Target, the flagellar protein FliT from Paenibacillus: MKSSAAENLLLELRDITRAISDLDLENEADYESLHSLQYDQAQLREQIDQLSQMKGFSYTESDKSILLECIELEKMNNEAFAQKRQAARMELNRINESRKSKNTYLGEYRQHVGYFIDSQQ

Starting design, a 68-residue minibinder: SIEKMLKIASKYQPSLALRLRVMIEDMPEDEAEKFLKKVLKRLKEIREKEGFVTWDQIEEVIKEVLNQ

The predicted pose of the binder on its target:
Amino acid sequence: MKSSAAENLLLELRDITRAISDLDLENEADYESLHSLQYDQAQLREQIDQLSQMKGFSYTESDKSILLECIELEKMNNEAFAQKRQAARMELNRINESRKSKNTYLGEYRQHVGYFIDSQQ
Amino acid sequence: SIEKMLKIASKYQPSLALRLRVMIEDMPEDEAEKFLKKVLKRLKEIREKEGFVTWDQIEEVIKEVLNQ
Repeated sequence: MKSSAAENLLLELRDITRAISDLDLENEADYESLHSLQYDQAQLREQIDQLSQMKGFSYTESDKSILLECIELEKMNNEAFAQKRQAARMELNRINESRKSKNTYLGEYRQHVGYFIDSQQ
Repeated sequence: SIEKMLKIASKYQPSLALRLRVMIEDMPEDEAEKFLKKVLKRLKEIREKEGFVTWDQIEEVIKEVLNQ
């Protein structure tokens, strides 16, 4: 009839995952938003997992489609973070070359790029 | 044991447990356990070598295990 409880949670997960894609990681305020959005993702995944463990539960075709959409957005976010990690690595290399005459620190960028890496742990 | 393996899977990519649960939904329990064990073994090897696991690597592993 209407969307299932799992479908609504998957749609929310998709919307939050898309919101992460829209963040400007050059903006410090967006790093705080990233952390909050990742917390919301974890809570939604837990709720979906609880539903999926109930007897008689099965995913609809709509559920499967929304999940694949979430995964594609995750791939895009992972690629964006890989680009950010590469940029931070290149900046660190540039700073290391100038260290022969100056001392500089780039820890902030590496901390923010690590958010997605930590989710694998 | 299936639930334990799915919990481990979520540590590789956030949505992997959900992905795998959808895939095993139509499998007999014994087949699902063998599938999950093979997938997780391969992903563990990748993480030990490279430190992380990408979705492309996950999909490749799944394809390989399904073809065995």

The site on FliT spans two helical stretches, R45 to Q53 and K64 to E79, and the loop between them. The binder meets it mainly with helix 2, the preceding loop and helix 4. Every structure and effect described here comes from computational prediction, not measurement.

Mutant 1 is S15→E in binder helix 2, where serine hydrogen-bonds to target E74 through both backbone and side chain. Would this replacement mature affinity?

Result: No, it sharply erodes predicted affinity, and no reliable binding arrangement emerges. A longer, negative side chain probably sits poorly beside target E74.

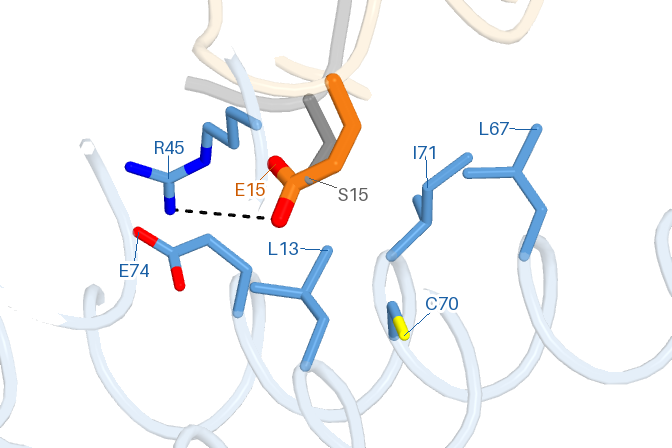
S15→E near target R45 and E74, with the old side chain gray, the new one orange and target residues blue. Dashes in these pictures mark polar contacts in a single prediction; the discussion ignores those that don't recur across predictions.

Mutant 2 is Q13→R, replacing a binder loop glutamine that hydrogen-bonds to target N78. Does it outperform the running best, still the starting design?

Result: No, it is predicted to underperform badly, with its placement uncertain. Arginine may be unable to reproduce the amide's hydrogen bond.

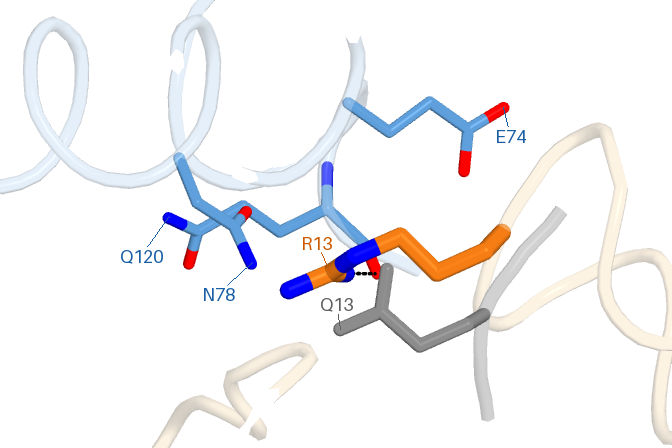
Q13→R with target E74, N78 and Q120.

Mutant 3 is P14→F. This binder loop proline rests against target R45 and E74, and its backbone hydrogen-bonds to that arginine. What does the replacement do to the interaction?

Result: It greatly loosens the modelled interaction, leaving no dependable pose. Proline's compact, rigid ring may shape the loop for these contacts.

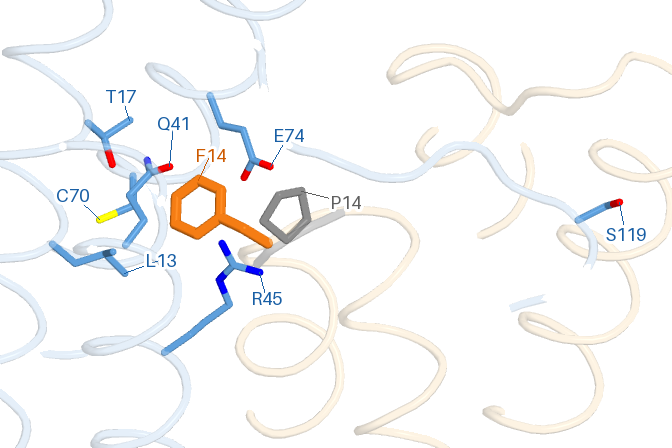
P14→F with target Q41, R45 and E74.

Mutant 4 is W55→L in binder helix 4. Tryptophan lies against target I71, E74 and K75 and hydrogen-bonds to the glutamate. What verdict would you give?

Result: Unfavourable; predicted binding drops steeply, and the binder cannot be placed with confidence. Leucine offers less surface and no side-chain hydrogen bond, and either loss could matter.

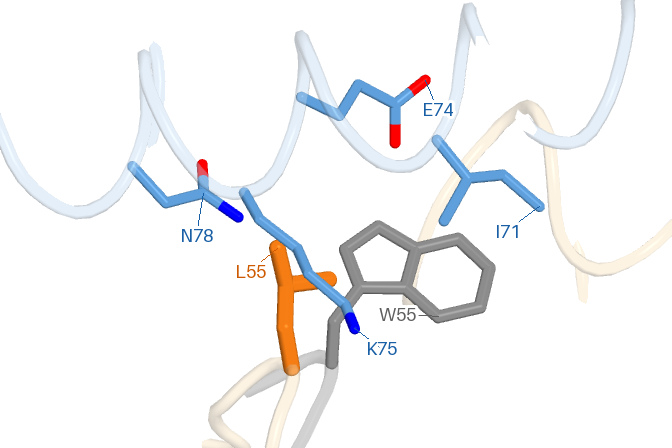
W55→L overlaid on the earlier design's pose, with target I71, E74 and K75.

Mutant 5 is R21→S in binder helix 2. Arginine forms a salt bridge with target D49, hydrogen-bonds to target S52 and touches target Y59. What do you predict for complex formation?

Result: It is predicted to be strongly disfavoured, with no trustworthy pose. Serine is uncharged and probably too short to reach these partners.

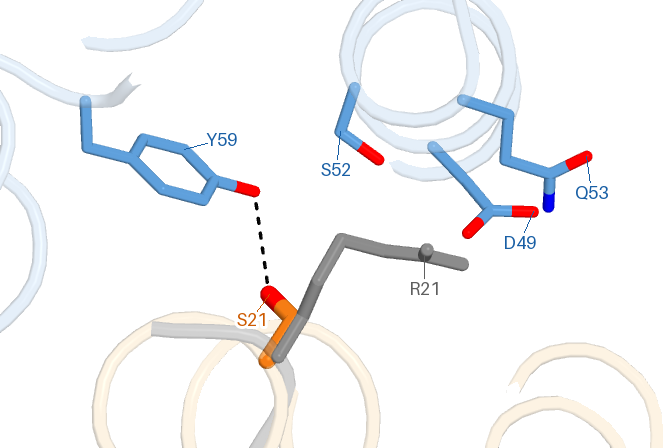
R21→S with target D49, S52 and Y59.

Mutant 6 is V22→K in binder helix 2, where valine nestles against target Y59 and K64. Is this an affinity-maturing change?

Result: No, computed affinity erodes severely, and the arrangement is unresolved. Lysine plausibly spoils a nonpolar contact while bringing like charge toward target K64.

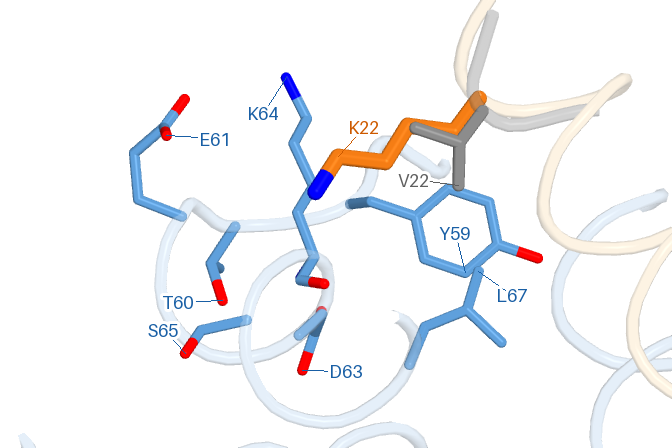
V22→K overlaid on the earlier design's pose, with target Y59, K64 and L67.

Mutant 7 is S15→H, again replacing the binder serine that hydrogen-bonds to target E74. Does it bind better than the running best?

Result: No, predicted binding is far weaker. Histidine touches target L13, R45 and C70 and hydrogen-bonds to the arginine, but gives up both bonds to target E74. Binder L18 gains contact with target Y59, while binder P14 stops packing against target R45 and binder Y12 and V53 lose backbone bonds to target Q120. The ring may be too large to preserve the original fit.

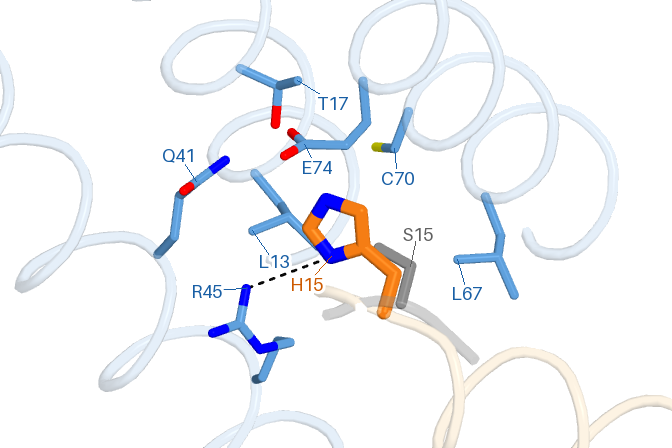
S15→H with target L13, R45, C70 and E74.

Mutant 8 is P14→Y, at the binder loop proline that sits against target R45 and E74. What happens to the interaction?

Result: It loosens greatly in the prediction, and no convincing pose remains. As with phenylalanine, added bulk or lost backbone rigidity could be responsible.

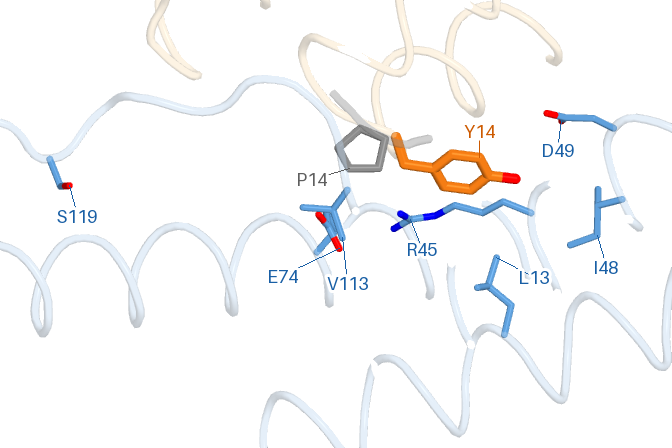
P14→Y with target R45, I48 and E74.

Mutant 9 is S15→T, adding a methyl group to the binder residue that hydrogen-bonds to target E74. What is your verdict?

Result: Favourable; predicted binding goes up, and this becomes the running best. Threonine hydrogen-bonds to both target R45 and E74 and leans on target I71. Binder L18 gains contact with target R45, and binder V22 with target L67, although binder R21 leaves target Y59 and binder D56 nears the like-charged target E79. Unlike glutamate or histidine, threonine stays small and keeps the hydroxyl, which probably lets it add packing without sacrificing hydrogen bonding.

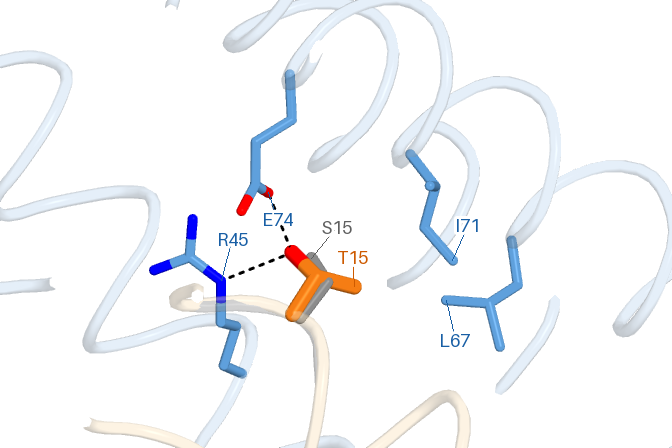
S15→T with target R45, I71 and E74.

Mutant 10 adds Q13→M to the design carrying T15. The binder's loop glutamine hydrogen-bonds to target N78. How should complex formation respond?

Result: It is predicted to be heavily disfavoured. Methionine touches target N78 without the hydrogen bond. Binder L18, R19 and V22 lose contact with target R45, L68 and L67 respectively, while binder E3 gains packing against target Q53 and binder T15 against target E74. Together with the arginine result, this suggests that the amide matters.

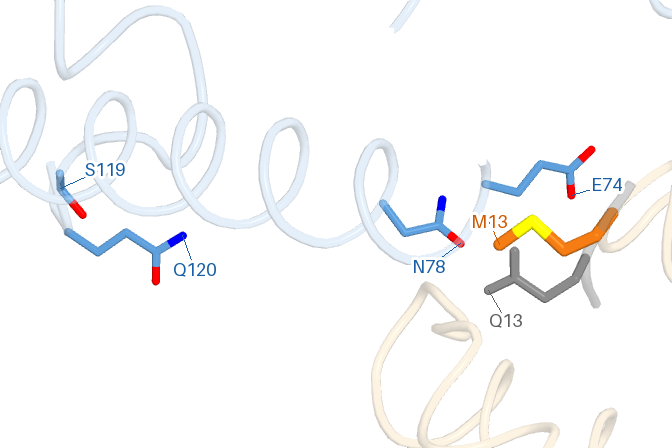
Q13→M with target E74 and N78.

Mutant 11 is A17→K in binder helix 2, where alanine has no steady contact with the target. Would this mature affinity?

Result: Yes, predicted affinity improves, and the running best now carries T15 and K17. Lysine lies against target D49 and forms a salt bridge with it, the likely source of the gain. Binder R21 also gains contact with target Q53, and binder E25 packs against target Y59, while binder R47 loses a hydrogen bond to the backbone of target Q121.

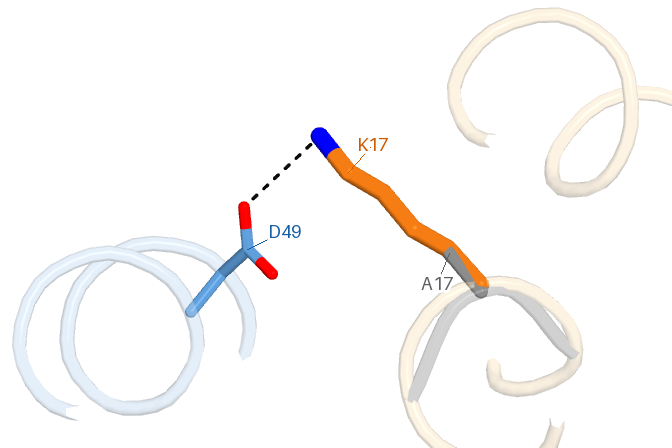
A17→K with target D49.

Mutant 12 is R21→T. The binder arginine now pairs with target D49, hydrogen-bonds to target S52 and touches target Q53. Does this outperform the running best?

Result: No, it is predicted to fall far short, with no reliable pose. Like serine, threonine presumably lacks the necessary reach and charge, even with binder K17 nearby.

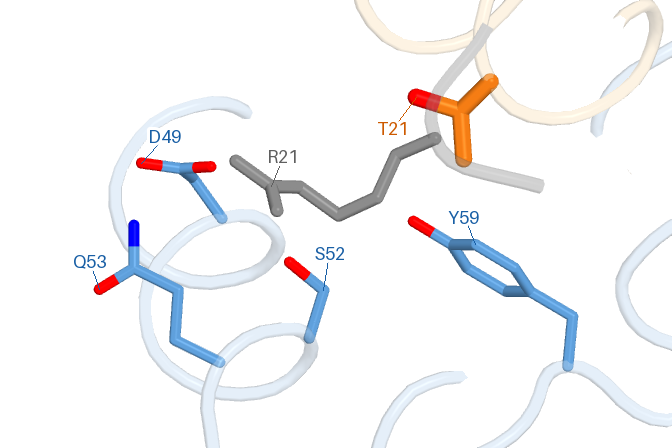
R21→T with target D49, S52 and Q53.

Mutant 13 is L18→R in binder helix 2, where leucine tucks among target R45, I48, D49 and L67. What does this do to the interaction?

Result: The modelled interaction loosens drastically, and the binder's position becomes uncertain. Arginine probably forces charge into a partly hydrophobic patch beside the positive target R45.

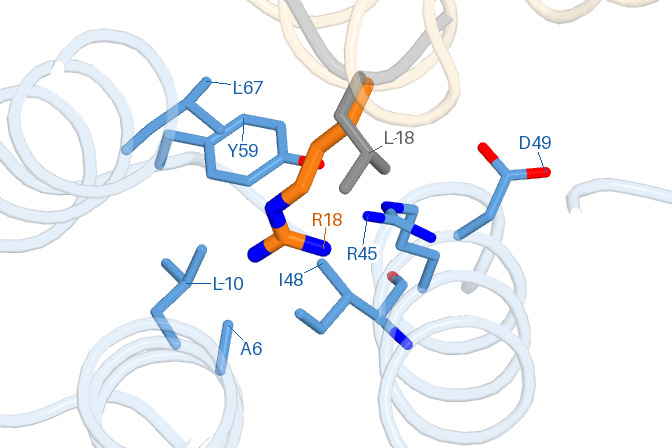
L18→R overlaid on the earlier design's pose, with target R45, I48 and L67.

Mutant 14 is S10→A in binder helix 1, where serine makes no lasting target contact. What verdict does it earn?

Result: Neutral; predicted binding is about flat, and the running best stands. The pose shifts, for reasons the contacts do not explain, and alanine likewise finds no steady partner.

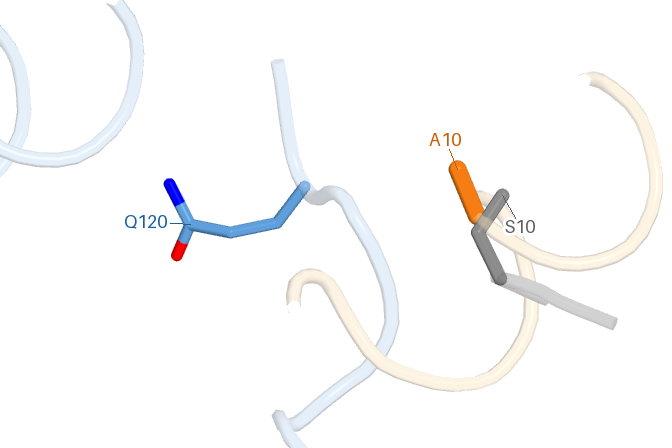
S10→A with target Q120.

Mutant 15 is D56→W in binder helix 4. Aspartate forms a salt bridge with target K75 but lies near the negative target E79. What do you expect for complex formation?

Result: It is predicted to be strongly disfavoured, without a dependable arrangement. Losing the salt bridge or adding bulk may outweigh any relief from repulsion.

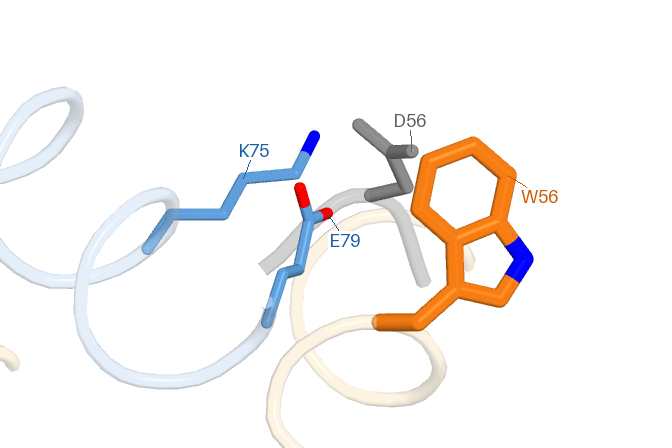
D56→W with target K75 and E79.

Mutant 16 is E3→L in binder helix 1, where glutamate only grazes target Q53. Would this count as affinity maturation?

Result: No, predicted affinity stays roughly flat, and the replacement is not kept. Leucine has no steady target contact, though binder R21 gains packing against target D49. The position appears peripheral.

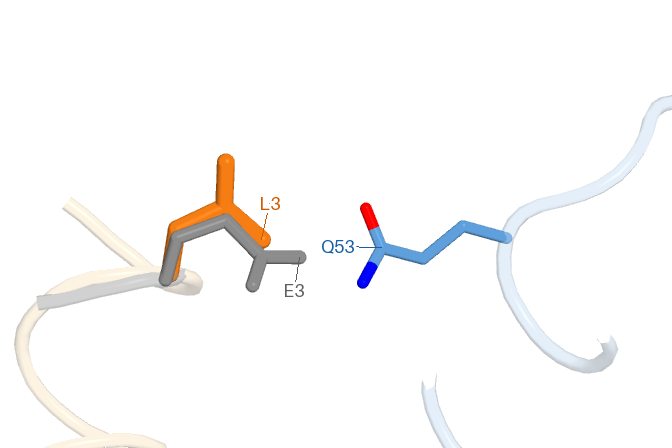
E3→L with target Q53.

Mutant 17 is E3→T, at the same binder glutamate that brushes target Q53. Does it surpass the running best?

Result: No, predicted performance is on par, and the running best stands. Threonine makes no lasting target contact, and binder E25 loses its packing against target S58. Position 3 again seems to contribute little.

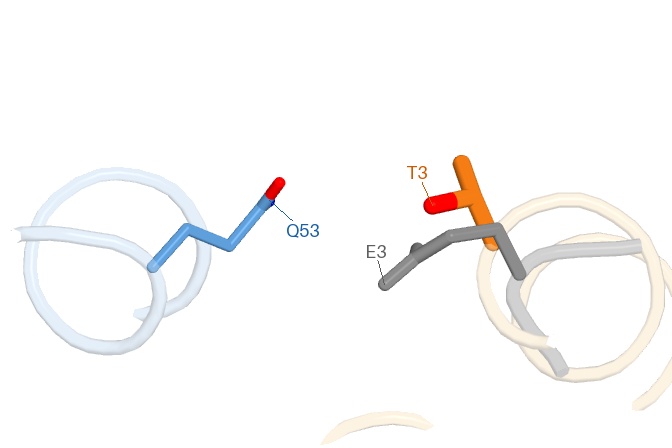
E3→T with target Q53.

The best design overall carries S15→T and A17→K, and is predicted to bind far better than the start, with a confidently modelled interface.

Its sequence: SIEKMLKIASKYQPTLKLRLRVMIEDMPEDEAEKFLKKVLKRLKEIREKEGFVTWDQIEEVIKEVLNQ

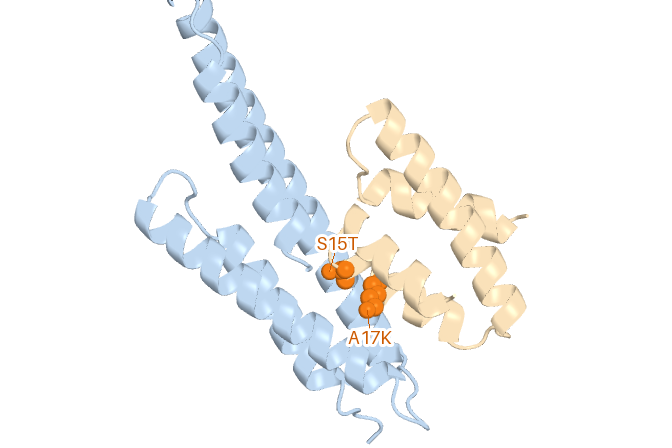
The whole final complex, with the target pale blue, the binder pale orange and the side chains from S15→T and A17→K as orange spheres.

The predictions favour a binder whose helix 2 combines nonpolar packing with well-placed polar groups. Binder L18 and V22 supply hydrophobic side chains for the patch around target I48, Y59 and L67. Long, positive side chains at binder 17 and 21 pair with target D49. Binder 15 suits a small hydroxyl residue, with threonine, which links target R45 and E74, the best of those tried. Outside that helix, the predictions favour keeping binder Q13's amide for target N78, proline at binder 14, binder W55 against target I71, E74 and K75, and binder D56's negative charge for target K75.

On the binder, they argue against glutamate or histidine at 15, aromatic rings at 14, arginine or methionine at 13, positive charge at 18 or 22, short side chains at 21, leucine at 55 and tryptophan at 56. The replacements tried at binder 3 and 10 make little predicted difference.